User: The target is acyl carrier protein from Tissierellales: MDKKEIVQSLKKIFSKYFNIDEEFKEENFDKALTGFFSFDYSDLVYLYILIEEIFNITIDGRQLREYRFNTVNGIVKVVMESMPI

The starting antibody Fv, numbered sequentially along its heavy (HC) and light (LC) chains, is: VH: DVQLQESGPSLVKPSQTLSLTCSVTGDSLSPGGWSWIRKFPGNRLEYMGYVSYSGSTSYNPSLKSRISITRDTSKNQYYLDLNSVTTEDTATYYCANRALTYWGQGTLVTVSA VL: DIVLTQSPATLSVTPGNSVSLSCRASQSVFFLLHWYQQKSHESPRLLIKAVSYLMSGIPSRFSGSGSGTDFTLSINSVETEDFGMYFCQQNYSKYPTFGGGTKLEIK

This is the structural model for those sequences.
């Protein structure tokens, strides 16, 4: 699965579960979920749950720290690392 | 809905290879992959490893010299091979998705002379 | 490896009473701690993900709490269908590990 496919899946997740549509643009992919996207801590935990389930992956503690799971681009990097080519 | 079903022999002799199949329905594409877990007598659970849709693998280091997990995407099947088994490999074997949210029914494999 | 220690090993309870099951990790697992139920002759069933997130279809009498190294699964007003094994599981480390389990049985 390449970066574009991951971003398309994330777009559906943000739309369906968080009602974020127009804000989900590449220009905002380095902005903090807890800032620009108004996520609280429970939203981040819920997003983590959805990503593991939908992508069928496991996200460990190193990945959460190193890739800053608080941005869309950080999430893309976590998903790409967890799904080796 | 995703459904998983393990199959294979229930009795394996020591030093042989334990070979199991996981058949998956309801999901023809799963980029995250599929895992094998086993439960020993006495209720101890051990994660064994996974194989992704692309064929990439990750194995528990305690098993790395003996374990192989492979897949056939045309059949939606995932395979566990565990080499050189001993009676200590007697367990119930489960397949599951990588996130461990969907589990098969499990199959008991006894290793006995 | 991260060791998860569950206590007690066996918990006897009269239906209608409430119980708490403990899981202690040998090092912090952040929120990457999950709870499974396994009844006789069944596969494990995910009850609670990420400490406190109740999975769809799980009764609201189940709840989870804790952080870091000390986690609790609580069952308010235990019902007869709740008896069985309960396992905690972490995936903070690269390879998941499971607790030794708590057997919930009728008193």
């Amino acid at each position: 699965m390449d970066k574009k496919e991951i971003v398309q899946s994330l777009k559906k997740i943000f739309s369906k579960y968080f009602n974020i549509d127009e804000e989900f643009k590449e220009e905002n992919f380095d902005k903090a979920l807890t800032g620009f996207f108004s996520f609280d801590y429970s939203d981040l935990v819920y997003l983590y749950i959805l990503i593991e389930e939908i992508f069928n992956i496991t996200i460990d503690g190193r990945q959460l720290r190193e890739y800053r799971f608080n941005t869309v681009n950080g999430i893309v990097k976590v998903v790409m690392e967890s799904m080796p080519i | 809905d995703v459904q998983l079903q393990e199959s294979g022999p229930s009795l394996v002799k020591p030093s042989q290879t334990l070979s199991l199949t996981c058949s998956v329905t309801g999901d023809s594409l799963s980029p995250g992959g599929w895992s094998w877990i086993r439960k020993f007598p006495g209720n101890r659970l051990e994660y064994m490893g996974y194989v992704s849709y692309s064929g990439s693998t990750s194995y528990n280091p305690s098993l790395k010299s003996r374990i192989s997990i492979t897949r056939d995407t045309s059949k939606n099947q995932y395979y566990l091979d565990l080499n050189s088994v001993t009676t200590e490999d007697t367990a119930t074997y489960y397949c599951a998705n990588r996130a461990l949210t969907y589990w098969g029914q499990g199959t008991l494999v006894t290793v006995s002379a | 490896d991260i060791v998860l220690t569950q206590s007690p090993a066996t918990l006897s309870v009269t239906p209608g009473n409430s119980v708490s099951l403990s899981c202690r990790a040998s090092q912090s697992v952040f929120f990457l701690l999950h709870w499974y139920q396994q009844k006789s002759h069944e596969s494990p069933r995910l009850l609670i993900k990420a400490v406190s997130y109740l999975m769809s279809g799980i009764p609201s009498r189940f709840s989870g709490s804790g952080s870091g190294t000390d986690f609790t699964l609580s069952i308010n007003s235990v019902e007869t269908e709740d008896f069985g094994m309960y396992f905690c599981q972490q995936n903070y480390s690269k390879y998941p590990t499971f607790g030794g389990g708590t057997k919930l049985e009728i008193k």

All structures and outcomes are computed, so every change in binding is a prediction rather than a measurement.

The first step is HC R98K with LC L32M. What happens?

Model: The pair is predicted to be harmful. In CDR-H3, HC R98 hydrogen-bonds to target N56, T58 and S82, while LC L32 in CDR-L1 rests against target Y48, D60 and L64. The variant cannot be placed reliably, so neither swap can be singled out. The starting design remains the template.

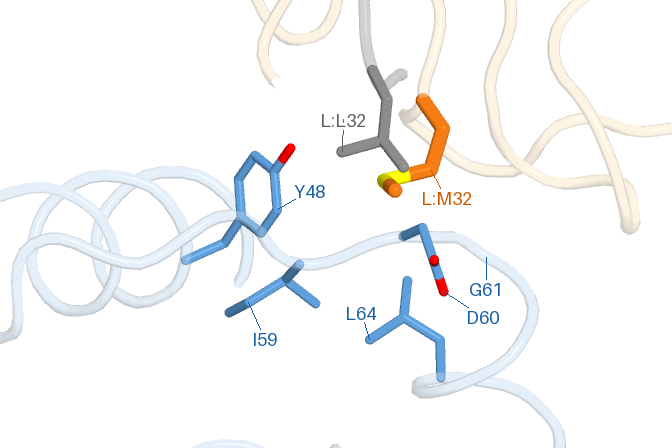
LC L32M near target Y48, D60 and L64, with the old side chain gray, the new one orange and target residues blue. Only one of the repeated predictions is pictured each time, with dashes for its possible hydrogen bonds; the text follows the consensus of the predictions, so the two can differ.

User: What about HC P31A/S52V?

Model: It is predicted to be harmless, though no gain, so the template stays. HC 31 trades contact with target M83 for a graze of N56 and P84, and HC 52 loses its faint touch on P84. New contact between HC Y53 and target P84 may compensate.

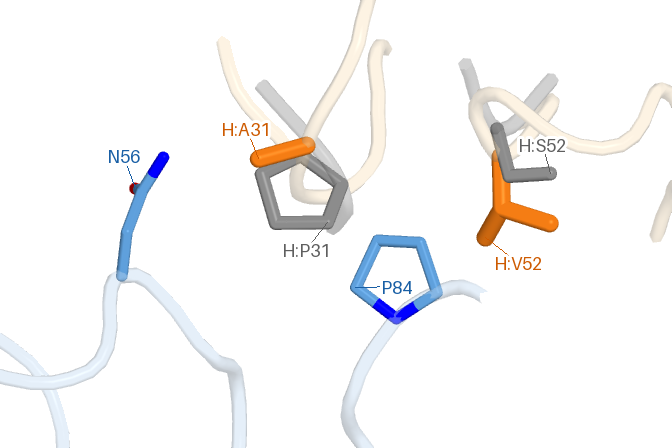
HC P31A/S52V near target N56 and P84, with the old binder overlaid on the new pose.

User: And LC N91S/S93D, in CDR-L3?

Model: This step is predicted to be helpful and becomes the template. LC S91 keeps asparagine's hydrogen bond to target Y48 but gives up E52 and T58. LC 93 only brushes target D60 either way. The smaller serine may fit more easily, but the contacts do not explain the gain.

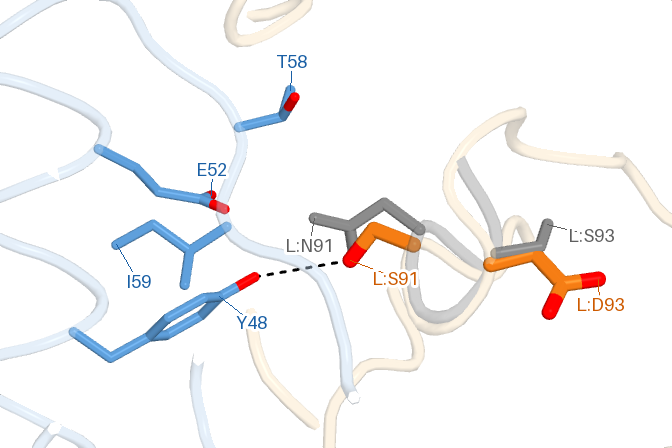
LC N91S/S93D with target Y48, E52, T58 and I59.

User: How does HC S30P with LC A50S/Y53G fare?

Model: The combination is predicted to be very harmful, and no dependable pose emerges. Proline cannot make HC S30's hydrogen bond to the target F55 backbone. In CDR-L2, LC A50 and Y53 cover target Y46, Y48 and I49, a greasy helical surface that serine and glycine probably suit poorly.

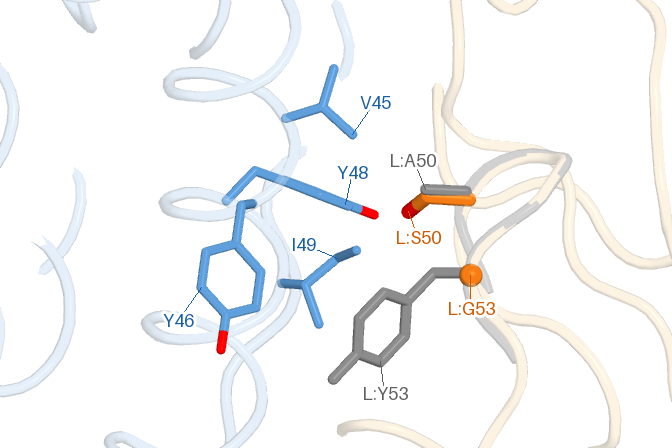
LC A50S/Y53G overlaid on the earlier pose, beside target Y46, Y48 and I49.

User: What does LC F31M/Y92P do?

Model: These swaps are predicted to be harmful. The LC F31 ring lies against target V45, Y48 and L64, whereas methionine meets Y41 instead. Proline at LC 92, which has no backbone NH, loses tyrosine's backbone hydrogen bond and contact with target G61. Either loss could matter.

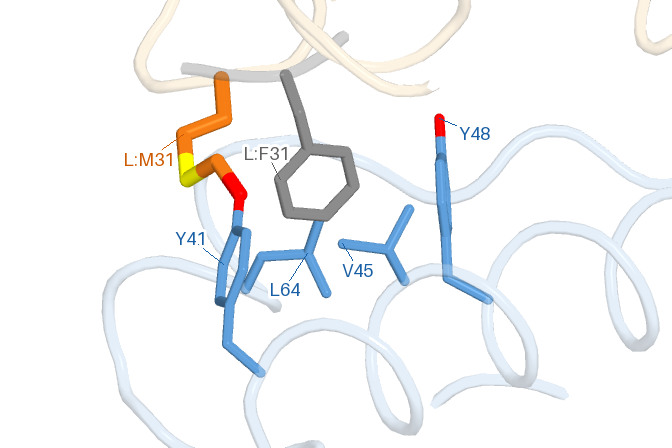
LC F31M among target Y41, V45, Y48 and L64.

User: And HC G32S, in CDR-H1?

Model: That is predicted to be harmless but no improvement, and is not kept. Glycine only skims target F55, N56 and I57. Serine hydrogen-bonds to the N56 backbone, but HC G33 loses a bond to the same residue, so the changes may cancel.

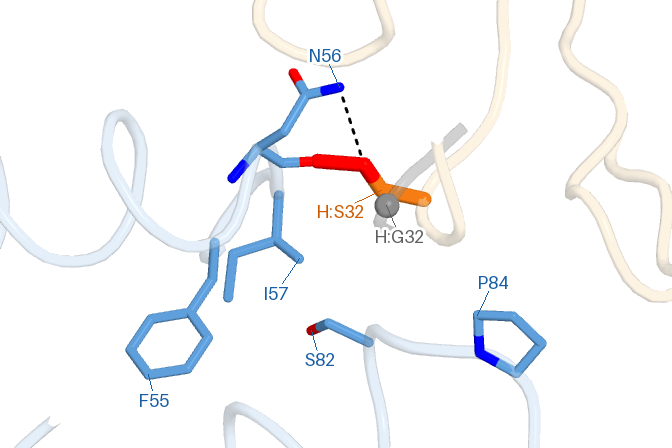
HC G32S beside target F55, N56 and I57.

User: What about HC R98S?

Model: Serine is predicted to be helpful, giving a new template. Arginine's reach to the target S82 backbone is lost, but serine retains the backbone bond to N56 and the contact with I57, and adds hydrogen bonds with T58. A short hydroxyl seems to suit this exposed target loop.

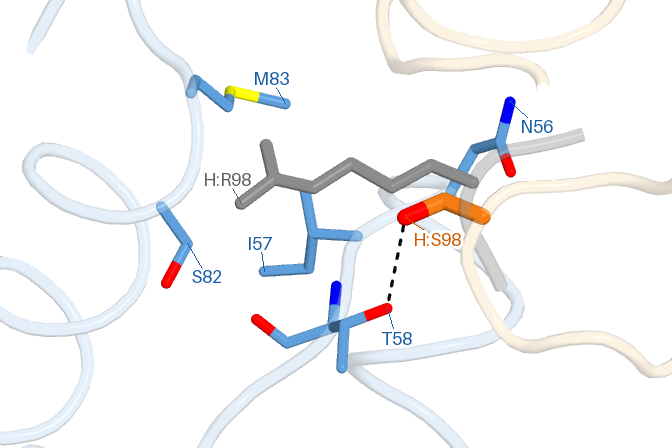
HC R98S with target N56, I57, T58 and S82.

User: How about HC G33T/S54K with LC S91N?

Model: Together they are predicted to be strongly harmful. HC 33 loses glycine's backbone bonds to target N56. HC 54 in CDR-H2 exchanges hydrogen bonds to the target P84 and I85 backbone for simple contact with I85, and LC 91 no longer bonds to target Y48. The blame cannot be divided.

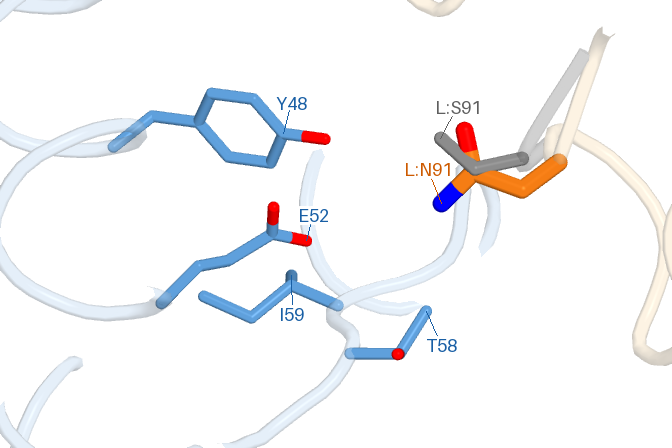
LC S91N near target Y48, E52, T58 and I59.

User: And HC G33L with LC K49M?

Model: This is predicted to be very harmful, with no trustworthy placement. Leucine may crowd the close approach of HC G33 to target N56. Methionine cannot form the salt bridge that framework residue LC K49 makes with target E52.

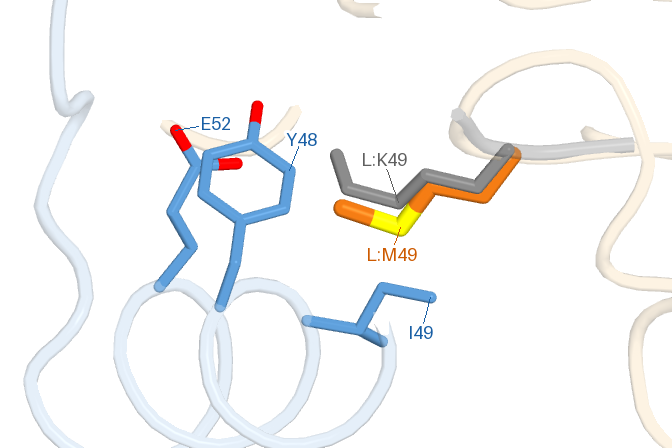
LC K49M beside target Y48, I49 and E52.

User: What comes of HC Y50I with LC S91L?

Model: The step is predicted to be highly harmful. HC 50 loses only a marginal touch on target P84. LC L91 meets target T58, D60 and G61 but cannot hydrogen-bond to Y48 as serine does. HC S54 and S56 also lose contacts with target P84, suggesting a wider disturbance.

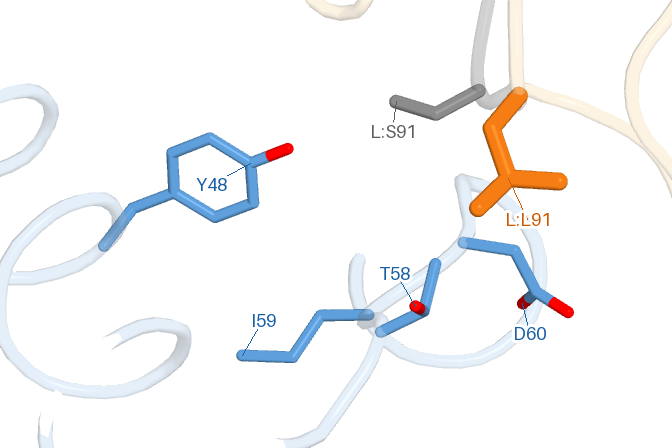
LC S91L with target Y48, T58, I59 and D60.

User: What if LC D93S restores the original serine?

Model: The reversal is predicted to be harmless, with no advantage, so the template keeps aspartate. Both residues merely graze target D60. This suggests that the earlier gain from LC N91S/S93D comes from position 91.

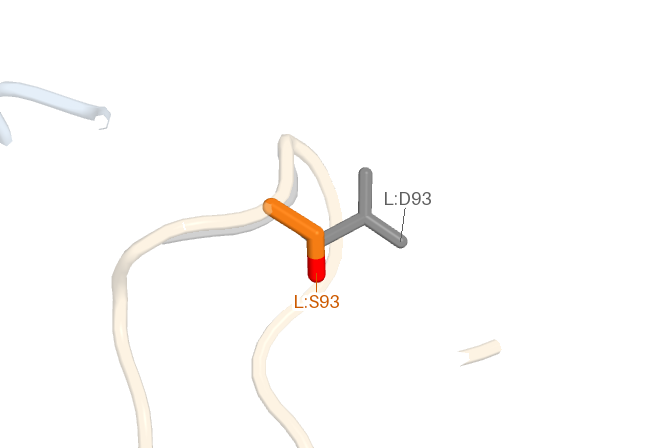
LC D93S, with no target residue close enough to draw.

User: And LC L32R?

Model: Arginine is predicted to be severely harmful, leaving the pose uncertain. Leucine nestles against target Y48, D60 and L64. Although D60 offers an opposite charge, a long, charged side chain probably fits badly between the tyrosine and leucine.

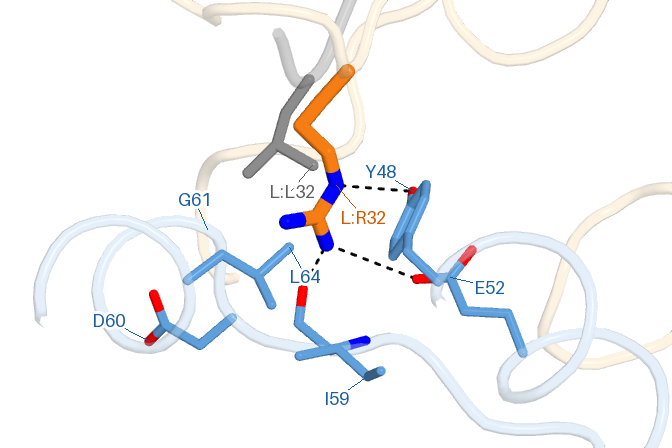
LC L32R among target Y48, D60 and L64.

User: What about HC G32N/S98D with LC L32V?

Model: These are predicted to be very harmful, and the pose shifts. HC D98 loses serine's hydrogen bonds to target N56 and T58 and sits near D60, where the like charges should repel. LC V32 retains only target L64, and HC N32 makes no lasting contact. Each may contribute.

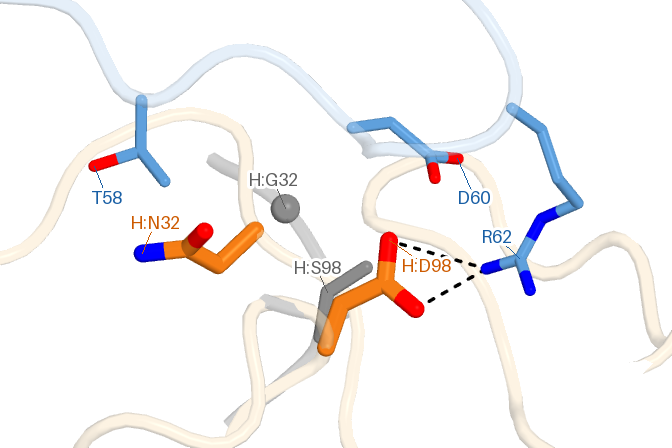
HC G32N/S98D near target T58, D60 and R62, with the old binder overlaid on the new pose.

User: How does LC K49M do alone?

Model: By itself it is predicted to be strongly harmful, and no reliable complex forms. Lysine lies along target Y48 and I49 and pairs with E52. Methionine offers a similar nonpolar stem without the charge, so the salt bridge is probably what matters.

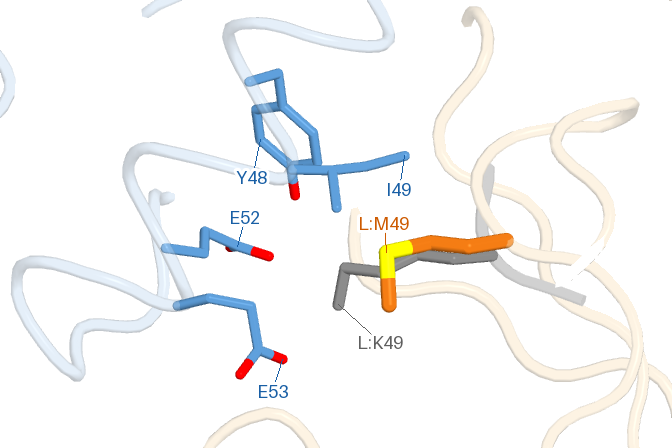
LC K49M facing target Y48, I49, E52 and E53.

User: And HC S56L/S98R with LC P96I?

Model: This step is predicted to be very helpful and becomes the template. HC L56 keeps serine's contact with target P84, now through a nonpolar side chain suited to a proline ring. LC I96 lightly touches target T58, where proline had no stable contact. HC R98 gives up the bonds to target T58 but regains the S82 backbone, and HC N97 bonds to target N56 again. Since serine earlier outperforms arginine at HC 98, the gain may come from the other swaps or from the combination.

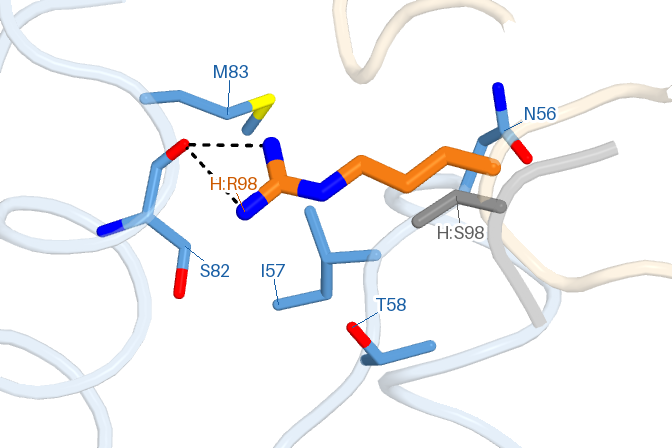
HC S98R with target N56, I57, T58 and S82.

User: What does LC S91N do in this template?

Model: It is predicted to be very harmful. Asparagine bonds to the backbone of target I59 and G61 but loses serine's bond to Y48. The starting asparagine does reach Y48, so serine's advantage probably involves its small size too.

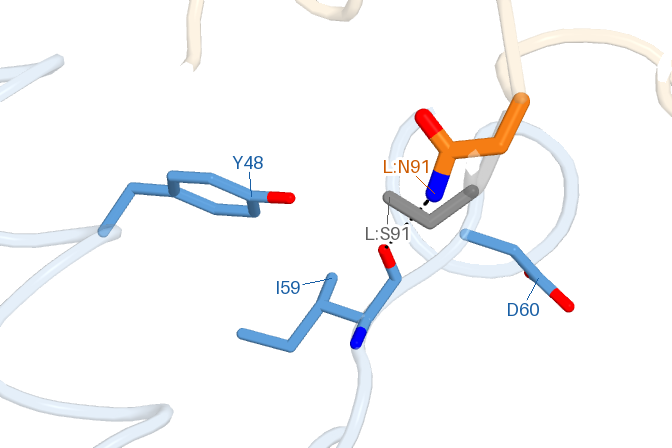
LC S91N beside target Y48, I59 and D60.

User: And HC P31A with LC F31Q/L32P?

Model: The set is predicted to be severely harmful, with no credible pose. HC P31 touches target M83, but alanine is tolerated there in an earlier pair. The likelier cause is replacing LC F31 and L32, which together cover the hydrophobic patch of target V45, Y48 and L64.

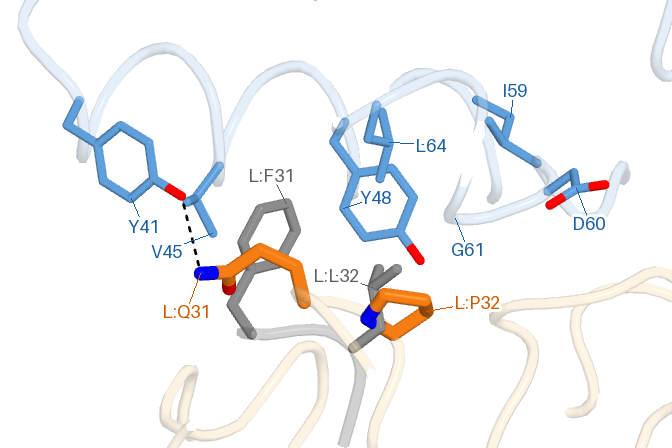
LC F31Q/L32P near target V45, Y48 and L64.

User: What about HC P31L/S54G/R98I?

Model: These swaps are predicted to be highly harmful. HC L31 leaves target M83, and HC G54 loses the hydrogen bond to the target P84 backbone; both just skim I85. HC I98 lies against target N56, I57 and T58 but lacks arginine's bonds to N56 and S82. Lost hydrogen bonding is a plausible cause, though no swap is isolated.

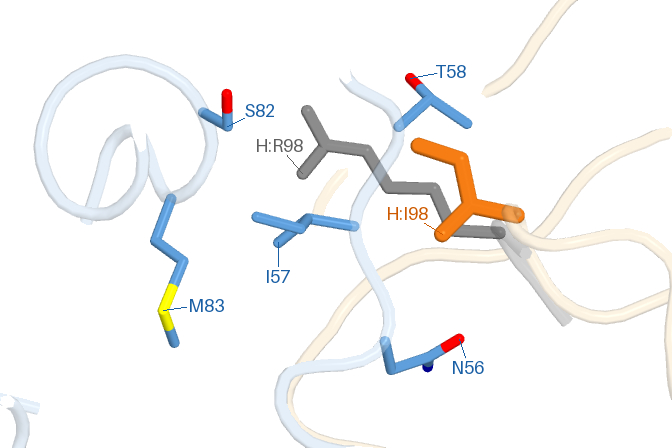
HC R98I with target N56, I57, T58 and S82.

User: Which design is best overall, and what does this target want?

Model: The best carries HC S56L and LC N91S/S93D/P96I, with HC 98 back to arginine. It is predicted to bind far better than the start: VH: DVQLQESGPSLVKPSQTLSLTCSVTGDSLSPGGWSWIRKFPGNRLEYMGYVSYSGLTSYNPSLKSRISITRDTSKNQYYLDLNSVTTEDTATYYCANRALTYWGQGTLVTVSA VL: DIVLTQSPATLSVTPGNSVSLSCRASQSVFFLLHWYQQKSHESPRLLIKAVSYLMSGIPSRFSGSGSGTDFTLSINSVETEDFGMYFCQQSYDKYITFGGGTKLEIK

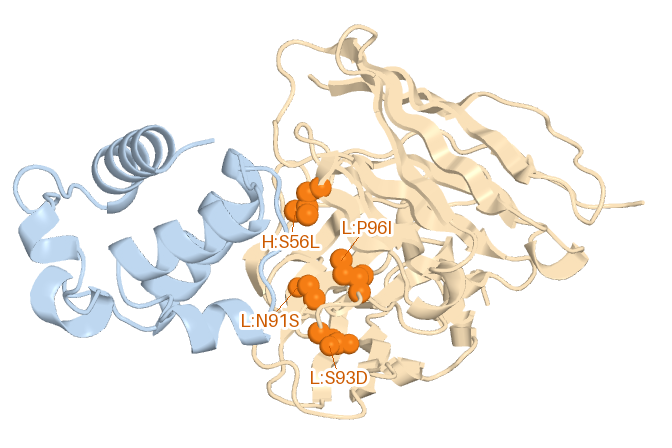
The final complex, with the target pale blue, the binder pale orange and side chains that differ from the start as orange spheres.

On the target's helices, the predictions favor nonpolar cover from LC F31, L32, A50 and Y53 over V45, Y46, Y48, I49 and L64. They favor a positive charge at LC 49 for target E52, a small hydroxyl at LC 91 for target Y48, and LC Y92 against target G61.

Along the target's loops, they favor hydrogen bonds: HC G33, N97, R98 and A99 around N56, HC S30 to the F55 backbone and HC S54 to the P84 backbone. Serine also works at HC 98. HC L56 and LC I96 belong to the best combination but are never tested separately, while LC 93 accepts serine or aspartate.

The clearest things to avoid are methionine at LC 49, arginine at LC 32 and asparagine at LC 91. Combined swaps also argue, less firmly, against bulk at HC 33 or LC 91, acidic or purely nonpolar residues at HC 98, and losing the aromatic rings at LC 31 and 53.